# A nanobody against the N-terminal domain of a bacterial resolvase

The starting design was a 118-residue nanobody whose three binding loops (CDRs) and adjacent framework lay against a helix and a strand of the target, the N-terminal domain of a bacterial resolvase.

Target sequence: MFRAGLYARVSTDDQQTMPLQIRALREYTVRRGWMIALQVKEIGSGASERQLREKLLEAARRREIDVVLVWRLDRWGRSVADLLATLQELEHLGVGFVSLTEALDL

Starting nanobody: QVQLVESGGGLVQAGGSLRLSCAASRSDIRFDLMGWYRQAPGKQRELVADIMSDGSTLYADSVKGRFTIARDNAKNTAYLQMNSLKPEDTAVYYCNADPARDPDGDLWGQGTQVTVSS

Modelled complex:
Amino acid sequence: MFRAGLYARVSTDDQQTMPLQIRALREYTVRRGWMIALQVKEIGSGASERQLREKLLEAARRREIDVVLVWRLDRWGRSVADLLATLQELEHLGVGFVSLTEALDL
Amino acid sequence: QVQLVESGGGLVQAGGSLRLSCAASRSDIRFDLMGWYRQAPGKQRELVADIMSDGSTLYADSVKGRFTIARDNAKNTAYLQMNSLKPEDTAVYYCNADPARDPDGDLWGQGTQVTVSS
């Protein structure tokens, strides 16, 4: 069974949209017959550090998930450099990455 | 510390109805989403329906028009009315709820069996 790690992030001023992200990610996962292995929600501003995202990266390193799902790339990466570094780590670990709104499936 | 308790499952003939209830053990926890998933033997767990705190709903295509989800925010309880039941609706039904303030995940009930005989 393919195991998904879901990551949702909203700003402190936009917390009411968190459930919409979660609903979309969960629906995508369930439609594919994947298991929701881990769900992480983070509230923060712009370029602030993504501390709870590390739970998903650690799960990937421990081989506990097969794919990371996000709503948009800017929910995951705080900069181009951060995005590239973390996606390269996921690729090295053999963990997929899907962004729902950019039609990206790596 | 908060638990979800399902009730209302059982055995019913095809064409019949059941109403599932899912009550949170605490009324002071706010949930952004409450919903129902099901898992038949040998199959993947699938979404049946969910409902947001504002009342907006989402249904799986296989249950649209037959199942209705509702919630009572004051009682922290979700309900699933299942009408026109079919043998393929036979599964363990799990309540799921997403607490507004818990960043580490969601809650799952223990499941209630629904069996639809032909």
């Amino acid at each position: 069974m393919f195991r998904a790690g879901l990551y949702a992030r909203v700003s402190t001023d936009d917390q009411q949209t968190m459930p919409l992200q979660i609903r979309a990610l969960r629906e995508y996962t369930v439609r594919r017959g994947w298991m929701i292995a881990l769900q992480v929600k983070e509230i923060g501003s712009g370029a602030s550090e993504r501390q709870l995202r590390e739970k998903l990266l650690e799960a990937a390193r421990r081989r506990e998930i097969d794919v990371v799902l996000v709503w948009r790339l800017d929910r995951w990466g705080r900069s181009v450099a951060d995005l590239l570094a973390t996606l390269q780590e996921l690729e090295h670990l053999g963990v997929g990455f899907v962004s729902l709104t950019e039609a990206l499936d790596l | 510390q908060v638990q979800l308790v399902e009730s209302g499952g059982g055995l019913v003939q095809a064409g019949g109805s059941l109403r599932l209830s899912c009550a949170a053990s605490r009324s002071d926890i706010r949930f952004d989403l409450m919903g129902w998933y099901r898992q038949a033997p040998g199959k993947q767990r699938e979404l049946v329906a969910d409902i947001m705190s504002d009342g907006s709903t989402l249904y799986a295509d296989s249950v649209k028009g037959r199942f209705t989800i509702a919630r009572d925010n004051a009682k922290n309880t979700a309900y699933l009315q299942m009408n026109s039941l079919k043998p393929e609706d036979t599964a363990v039904y799990y309540c799921n709820a997403d607490p507004a303030r818990d960043p580490d995940g969601d809650l799952w009930g223990q499941g209630t069996q629904v069996t639809v005989s032909s």

All structures and outcomes were computed predictions, with no experimental check. Residues were numbered sequentially along each chain, not by an antibody scheme.

At the target helix, binder Asp50 formed a salt bridge with Arg23, while binder Asp106 and Tyr37 engaged Arg26. Binder Asp32, Leu47, Met52 and Leu58 covered the helix between target Pro19 and Val30. At the target strand, binder Asp98 paired with Gln39 and Lys41, and binder Pro99 and Asp102 made backbone hydrogen bonds to that lysine. Each round altered the incumbent, the best design up to that point.

## Round 1: P103W

P103W in CDR3 was predicted to diminish binding. The proline had only grazed target Lys41 and Leu52, and the variant could not be placed reliably. Tryptophan may have been too bulky for this part of the loop.

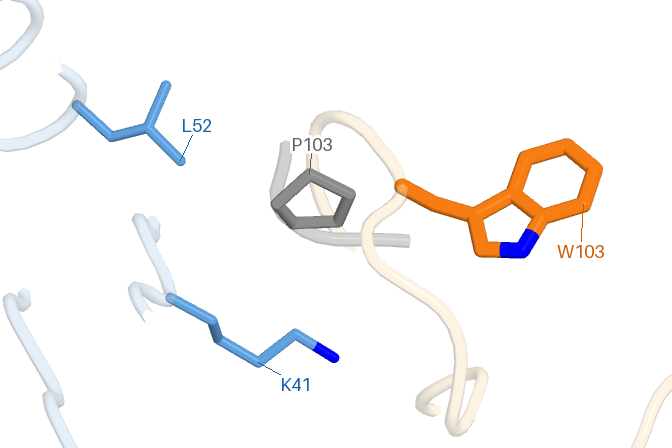
P103W overlaid on the earlier pose, with the old side chain gray, the new one orange, and target Lys41 and Leu52 blue. Throughout, dashed lines are the polar contacts of just the one model drawn; the text goes by what most predictions agree on, which may be fewer bonds.

## Round 2: D50W+G105N+D106Y

D50W+G105N+D106Y was far inferior by the score. Aromatic rings replaced the binder aspartates that had paired with target Arg23 and Arg26, whereas binder Gly105 had lacked a stable contact. No dependable binding mode emerged. Losing the salt bridges was a plausible cause, although the substitutions were not separated.

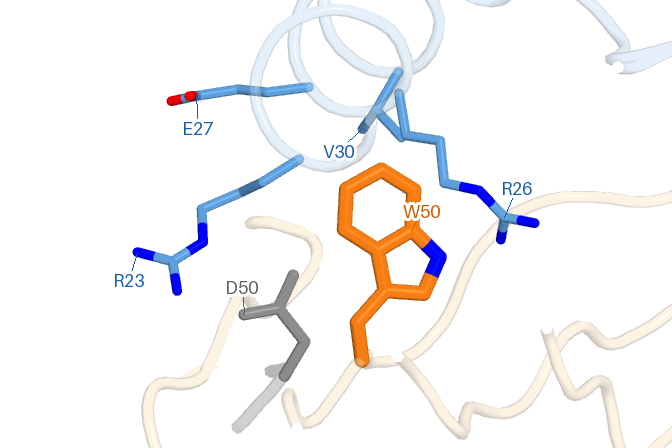
D50W beside target Arg23, Arg26, Glu27 and Val30.

## Round 3: L58F+D98G+G105I

By the model, L58F+D98G+G105I was less likely to bind than the incumbent, and its placement was uncertain. Binder Leu58 had rested against target Arg23 and Glu27. D98G removed the carboxylate that held target Gln39 and Lys41, and G105I added bulk where there had been no steady contact. Any of these could have contributed.

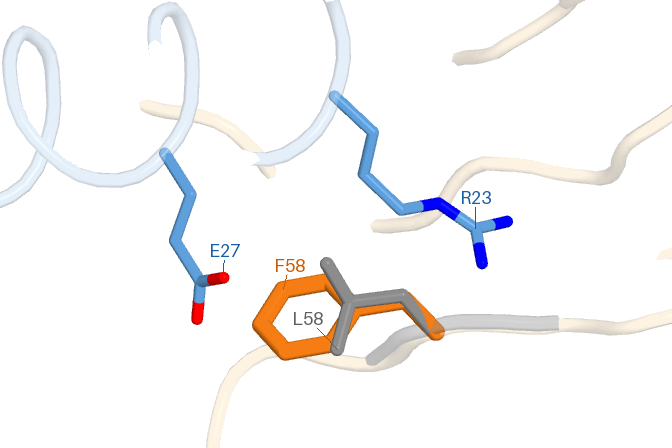
L58F superimposed on the earlier pose, with target Arg23 and Glu27.

## Round 4: D50G

The D50G variant was predicted to bind far worse. This lone CDR2 substitution deleted the salt bridge to target Arg23 and left the complex poorly defined. It suggested that the charge pair was an anchor, though glycine might also have loosened the backbone.

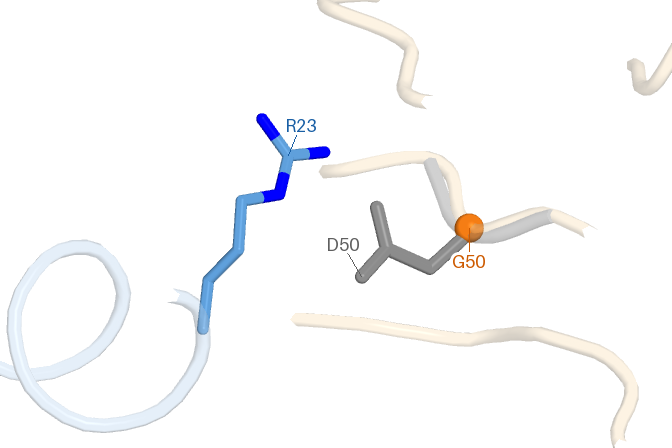
D50G laid onto the earlier pose beside target Arg23.

## Round 5: I51P+P103E+D104N

I51P+P103E+D104N scored below the incumbent. The original binder residues had made only marginal contacts: Ile51 with target Arg23, Pro103 with target Lys41 and Leu52, and Asp104 with target Lys55. These did not explain the decline, and the variant's position was unresolved. Proline, which lacks an amide hydrogen, may have disturbed the backbone next to binder Asp50.

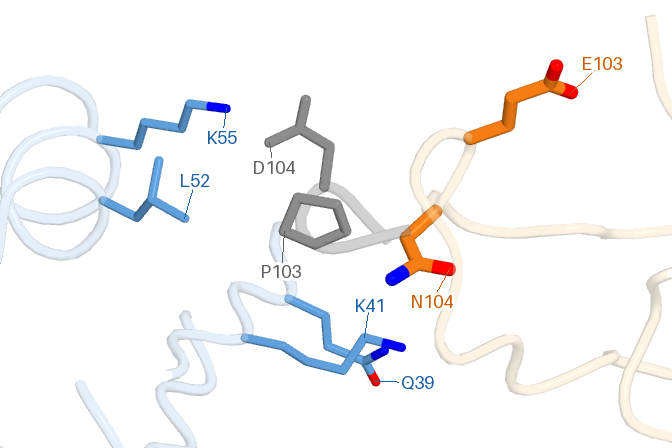
D104N and P103E on the earlier pose, with target Gln39, Lys41, Leu52 and Lys55.

## Round 6: P99L

P99L was predicted to boost binding and was carried forward. The new CDR3 leucine kept the backbone hydrogen bond to target Lys41, and neighboring binder Ala100 gained contact with target Met18. Because the leucine added no contact itself, the benefit may have come from freeing the loop of proline's ring constraint.

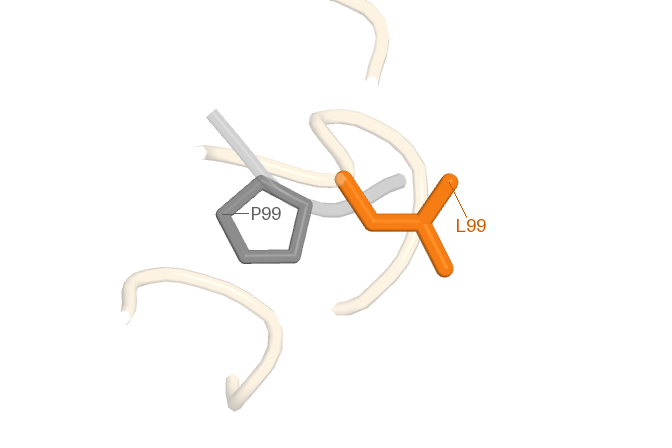
P99L, with no target residue near enough to be drawn.

## Round 7: R101T

With R101T, the nanobody was predicted to bind worse than the new incumbent. In CDR3, Arg101 had lain against target Gln15 and Gln16, but threonine retained only Gln15. The shorter side chain probably covered less of this polar patch.

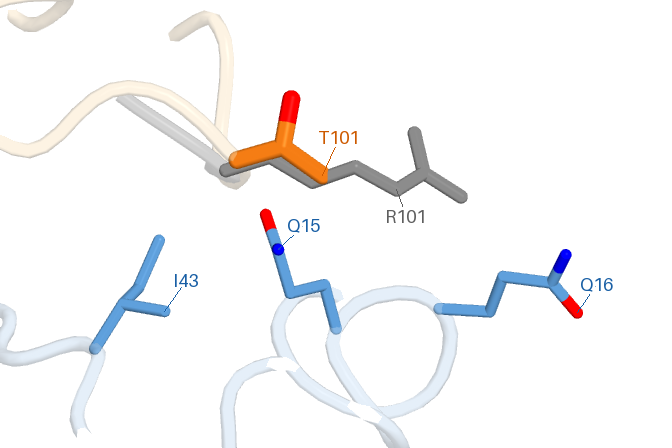
R101T with target Gln15, Gln16 and Ile43.

## Round 8: D50Y+Y59M+A100S

Predicted binding fell sharply with D50Y+Y59M+A100S. In the incumbent, binder Asp50 bridged both target Arg23 and Arg26, binder Tyr59 brushed target Val30, and binder Ala100 met target Met18 and Pro19. The variant had no trustworthy placement. Given the D50G result, loss of the aspartate was the leading suspect.

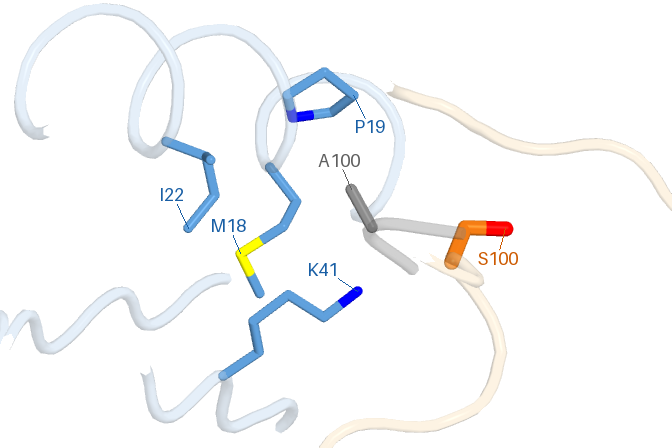
A100S among target Met18, Pro19, Ile22 and Lys41.

## Round 9: D32L+M52D+D98S

D32L+M52D+D98S made binding much less likely, by the model. Binder Asp32 and Met52 had both contacted target Pro19, with the methionine also reaching target Arg23, and binder Asp98 had paired with target Lys41. The new geometry was uncertain, but breaking that salt bridge and bringing another charge near the nonpolar proline could both have been costly.

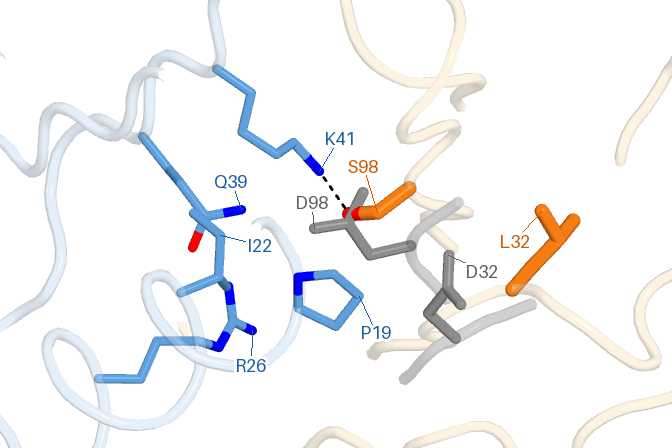
D98S and D32L with target Pro19, Ile22, Arg26, Gln39 and Lys41.

## Round 10: G105S

G105S left predicted binding essentially unchanged and was not kept. Like glycine, serine only skimmed target Lys41, consistent with a peripheral CDR3 position. Binder Asp32 lost its contact with target Pro19 at no evident net cost.

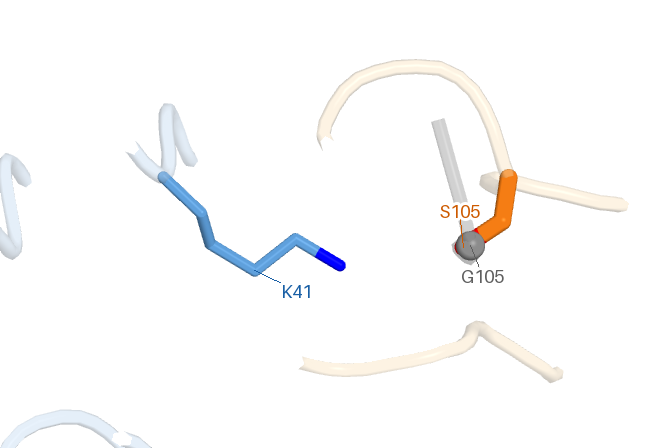
G105S near target Lys41.

## Round 11: I51P+L58W+R101M

By the score, I51P+L58W+R101M was greatly inferior, and its orientation on the target was doubtful. Binder Leu58 had fitted against target Arg26, Glu27 and Val30, where tryptophan may have been too large. The variant also repeated the CDR2 proline and replaced the arginine that covered target Gln15 and Gln16, so no single cause could be assigned.

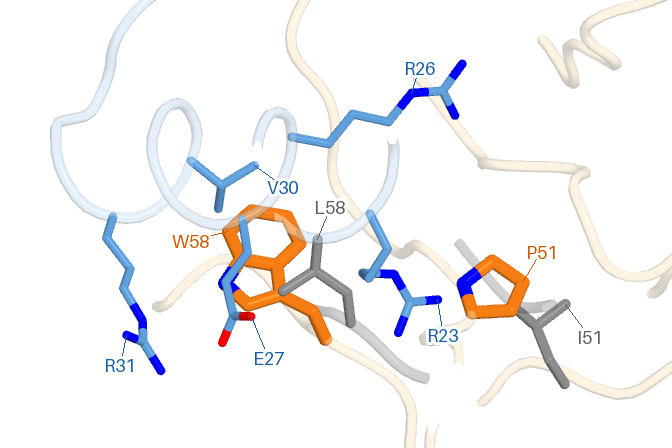
L58W and I51P overlaid on the earlier pose, with target Arg23, Arg26, Glu27, Val30 and Arg31.

## Round 12: D32L+Y59F+R101I

D32L+Y59F+R101I was predicted to bind worse. Binder Leu32 lost hold of target Pro19, and binder Ile101 traded target Gln15 and Gln16 for a glancing contact with Ile43. Binder Phe59 stayed at the margin of target Val30. The backbone hydrogen bonds from binder Leu99 and Asp102 to target Lys41 also disappeared, as did the contact of binder Ala100 with target Met18, suggesting a wider shift of CDR3.

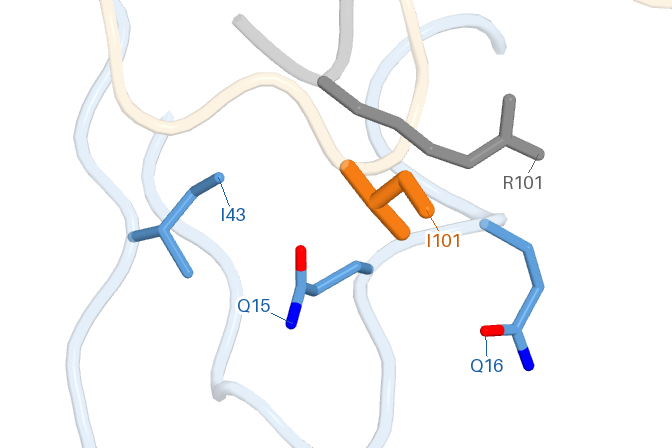
R101I with target Gln15, Gln16 and Ile43.

## Round 13: L58Y

L58Y alone was predicted to diminish binding severely. The CDR2 leucine had contacted target Arg26, Glu27 and Val30, whereas tyrosine kept only Glu27. A branched aliphatic side chain apparently fitted between these helical turns better than a flat ring, in line with the declines of the variants containing L58F and L58W.

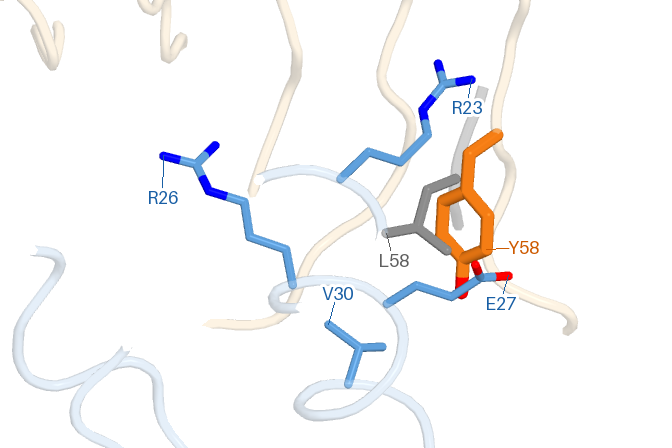
L58Y against target Arg23, Arg26, Glu27 and Val30.

## Round 14: L33F+D102S+P103S

L33F+D102S+P103S was superior by the score and became the incumbent. In CDR1, Leu33 had scarcely reached target Arg26, but phenylalanine lay against both Ile22 and Arg26. Binder Ser102 preserved the backbone hydrogen bond to target Lys41, and binder Ser103 exchanged proline's contacts with target Ile43 and Leu52 for a hydrogen bond to the Ile43 backbone.

Elsewhere, binder Asp32 gained a salt bridge to target Lys41, while binder Ala100 withdrew from target Met18 and Pro19. Broader coverage of the helix and the new bond to the strand could each have helped, but neither was tested alone.

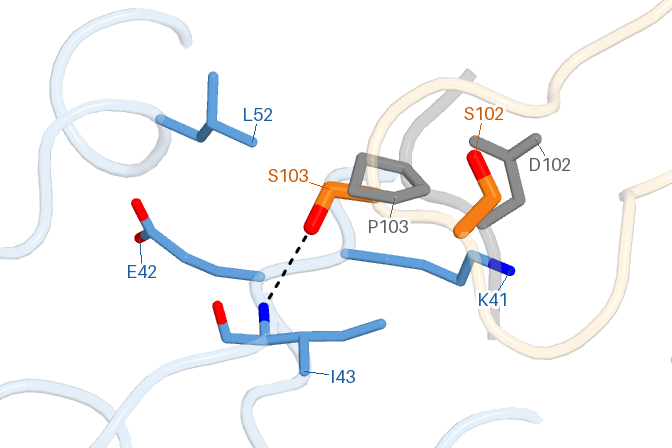
P103S and D102S beside target Lys41, Glu42, Ile43 and Leu52.

## Round 15: D50V

The model rated the D50V variant far less likely to bind. Valine could not replace the salt bridges to target Arg23 and Arg26, and no well-defined complex resulted. Every variant lacking binder Asp50 had fallen steeply whatever the size of the replacement, which pointed to a need for negative charge.

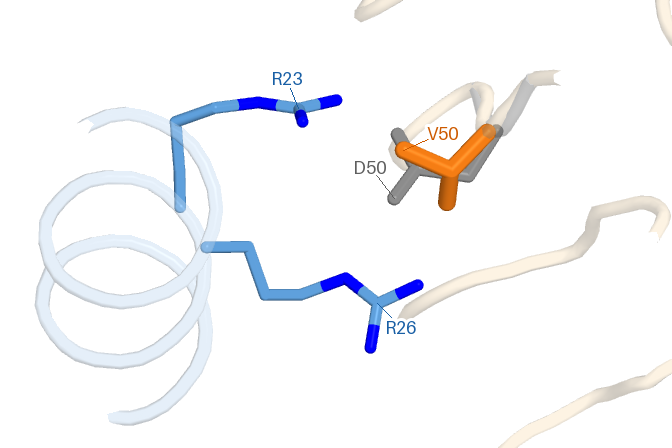
D50V superimposed on the earlier pose, with target Arg23 and Arg26.

## Round 16: M52A

The M52A variant was predicted to bind better and was retained. The CDR2 methionine had covered target Pro19 and Arg23, whereas alanine made only faint contact with the arginine. Binder Phe33 now reached both residues, suggesting that the smaller side chain made room for its ring. Binder Asp98 also gained a salt bridge to target Arg26. The improvement came despite lost interactions between binder Asp32 and target Lys41, binder Tyr37 and target Arg26, and binder Leu58 and target Arg23.

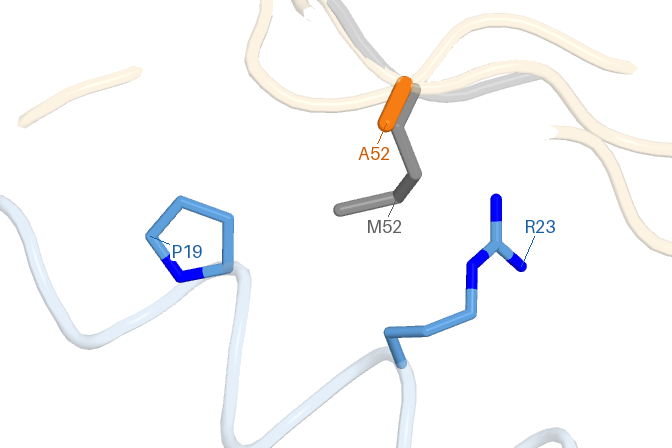
M52A with target Pro19 and Arg23.

## Round 17: D32L

On its own, D32L was inferior by the score. This CDR1 position shifted its contact from target Pro19 to Met18 and Lys41. Binder Arg101 lost target Gln15, and binder Asp104 lost its backbone pairing with target Lys41. Target Arg31 gained a salt bridge with binder Asp61 but also came near the like charge of binder Lys64. The leucine's new contacts apparently did not repay the disturbance to CDR3.

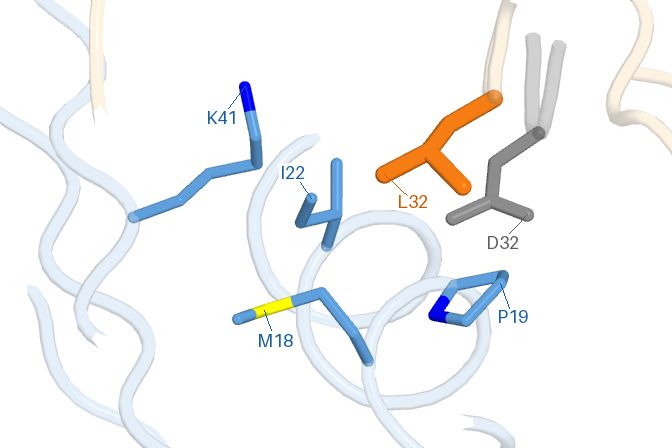
D32L among target Met18, Pro19, Ile22 and Lys41.

## The final design: L33F+M52A+P99L+D102S+P103S

The best design came from round 16 and was predicted to bind far better than the start, with a confidently modelled interface.

Final sequence: QVQLVESGGGLVQAGGSLRLSCAASRSDIRFDFMGWYRQAPGKQRELVADIASDGSTLYADSVKGRFTIARDNAKNTAYLQMNSLKPEDTAVYYCNADLARSSDGDLWGQGTQVTVSS

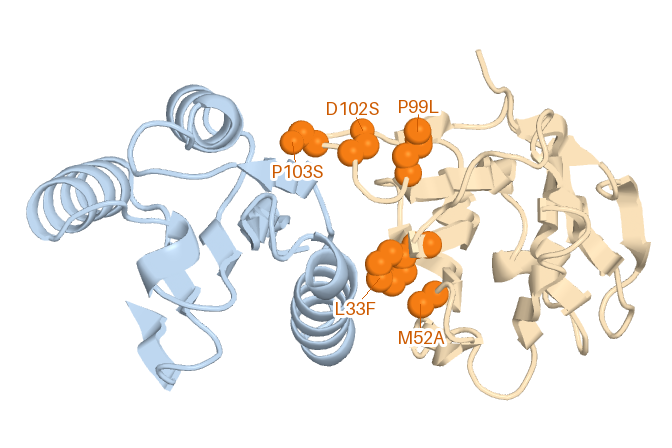
The final complex, with the target pale blue, the binder pale orange and the side chains that differ from the start as orange spheres.

At the target helix, the predictions favored acidic partners for Arg23 and Arg26, above all binder Asp50, supported by binder Asp98, which also bonded to target Gln39. Nonpolar coverage came from binder Leu58 and from an aromatic ring at binder position 33, with a small residue at position 52.

Along the target strand, they favored a CDR3 that made backbone hydrogen bonds: Leu99 and Asp104 with target Lys41, and Ser103 with target Ile43. Binder Asp104 also paired with target Lys55, while the long Arg101 of the binder reached target Gln15.

The binder changes most clearly disfavored were removing the charge at position 50 and placing an aromatic ring at 58, followed by leucine at 32, a shorter side chain at 101 and tryptophan at 103. Proline at 51 was also suspect, although it was tested only in combination.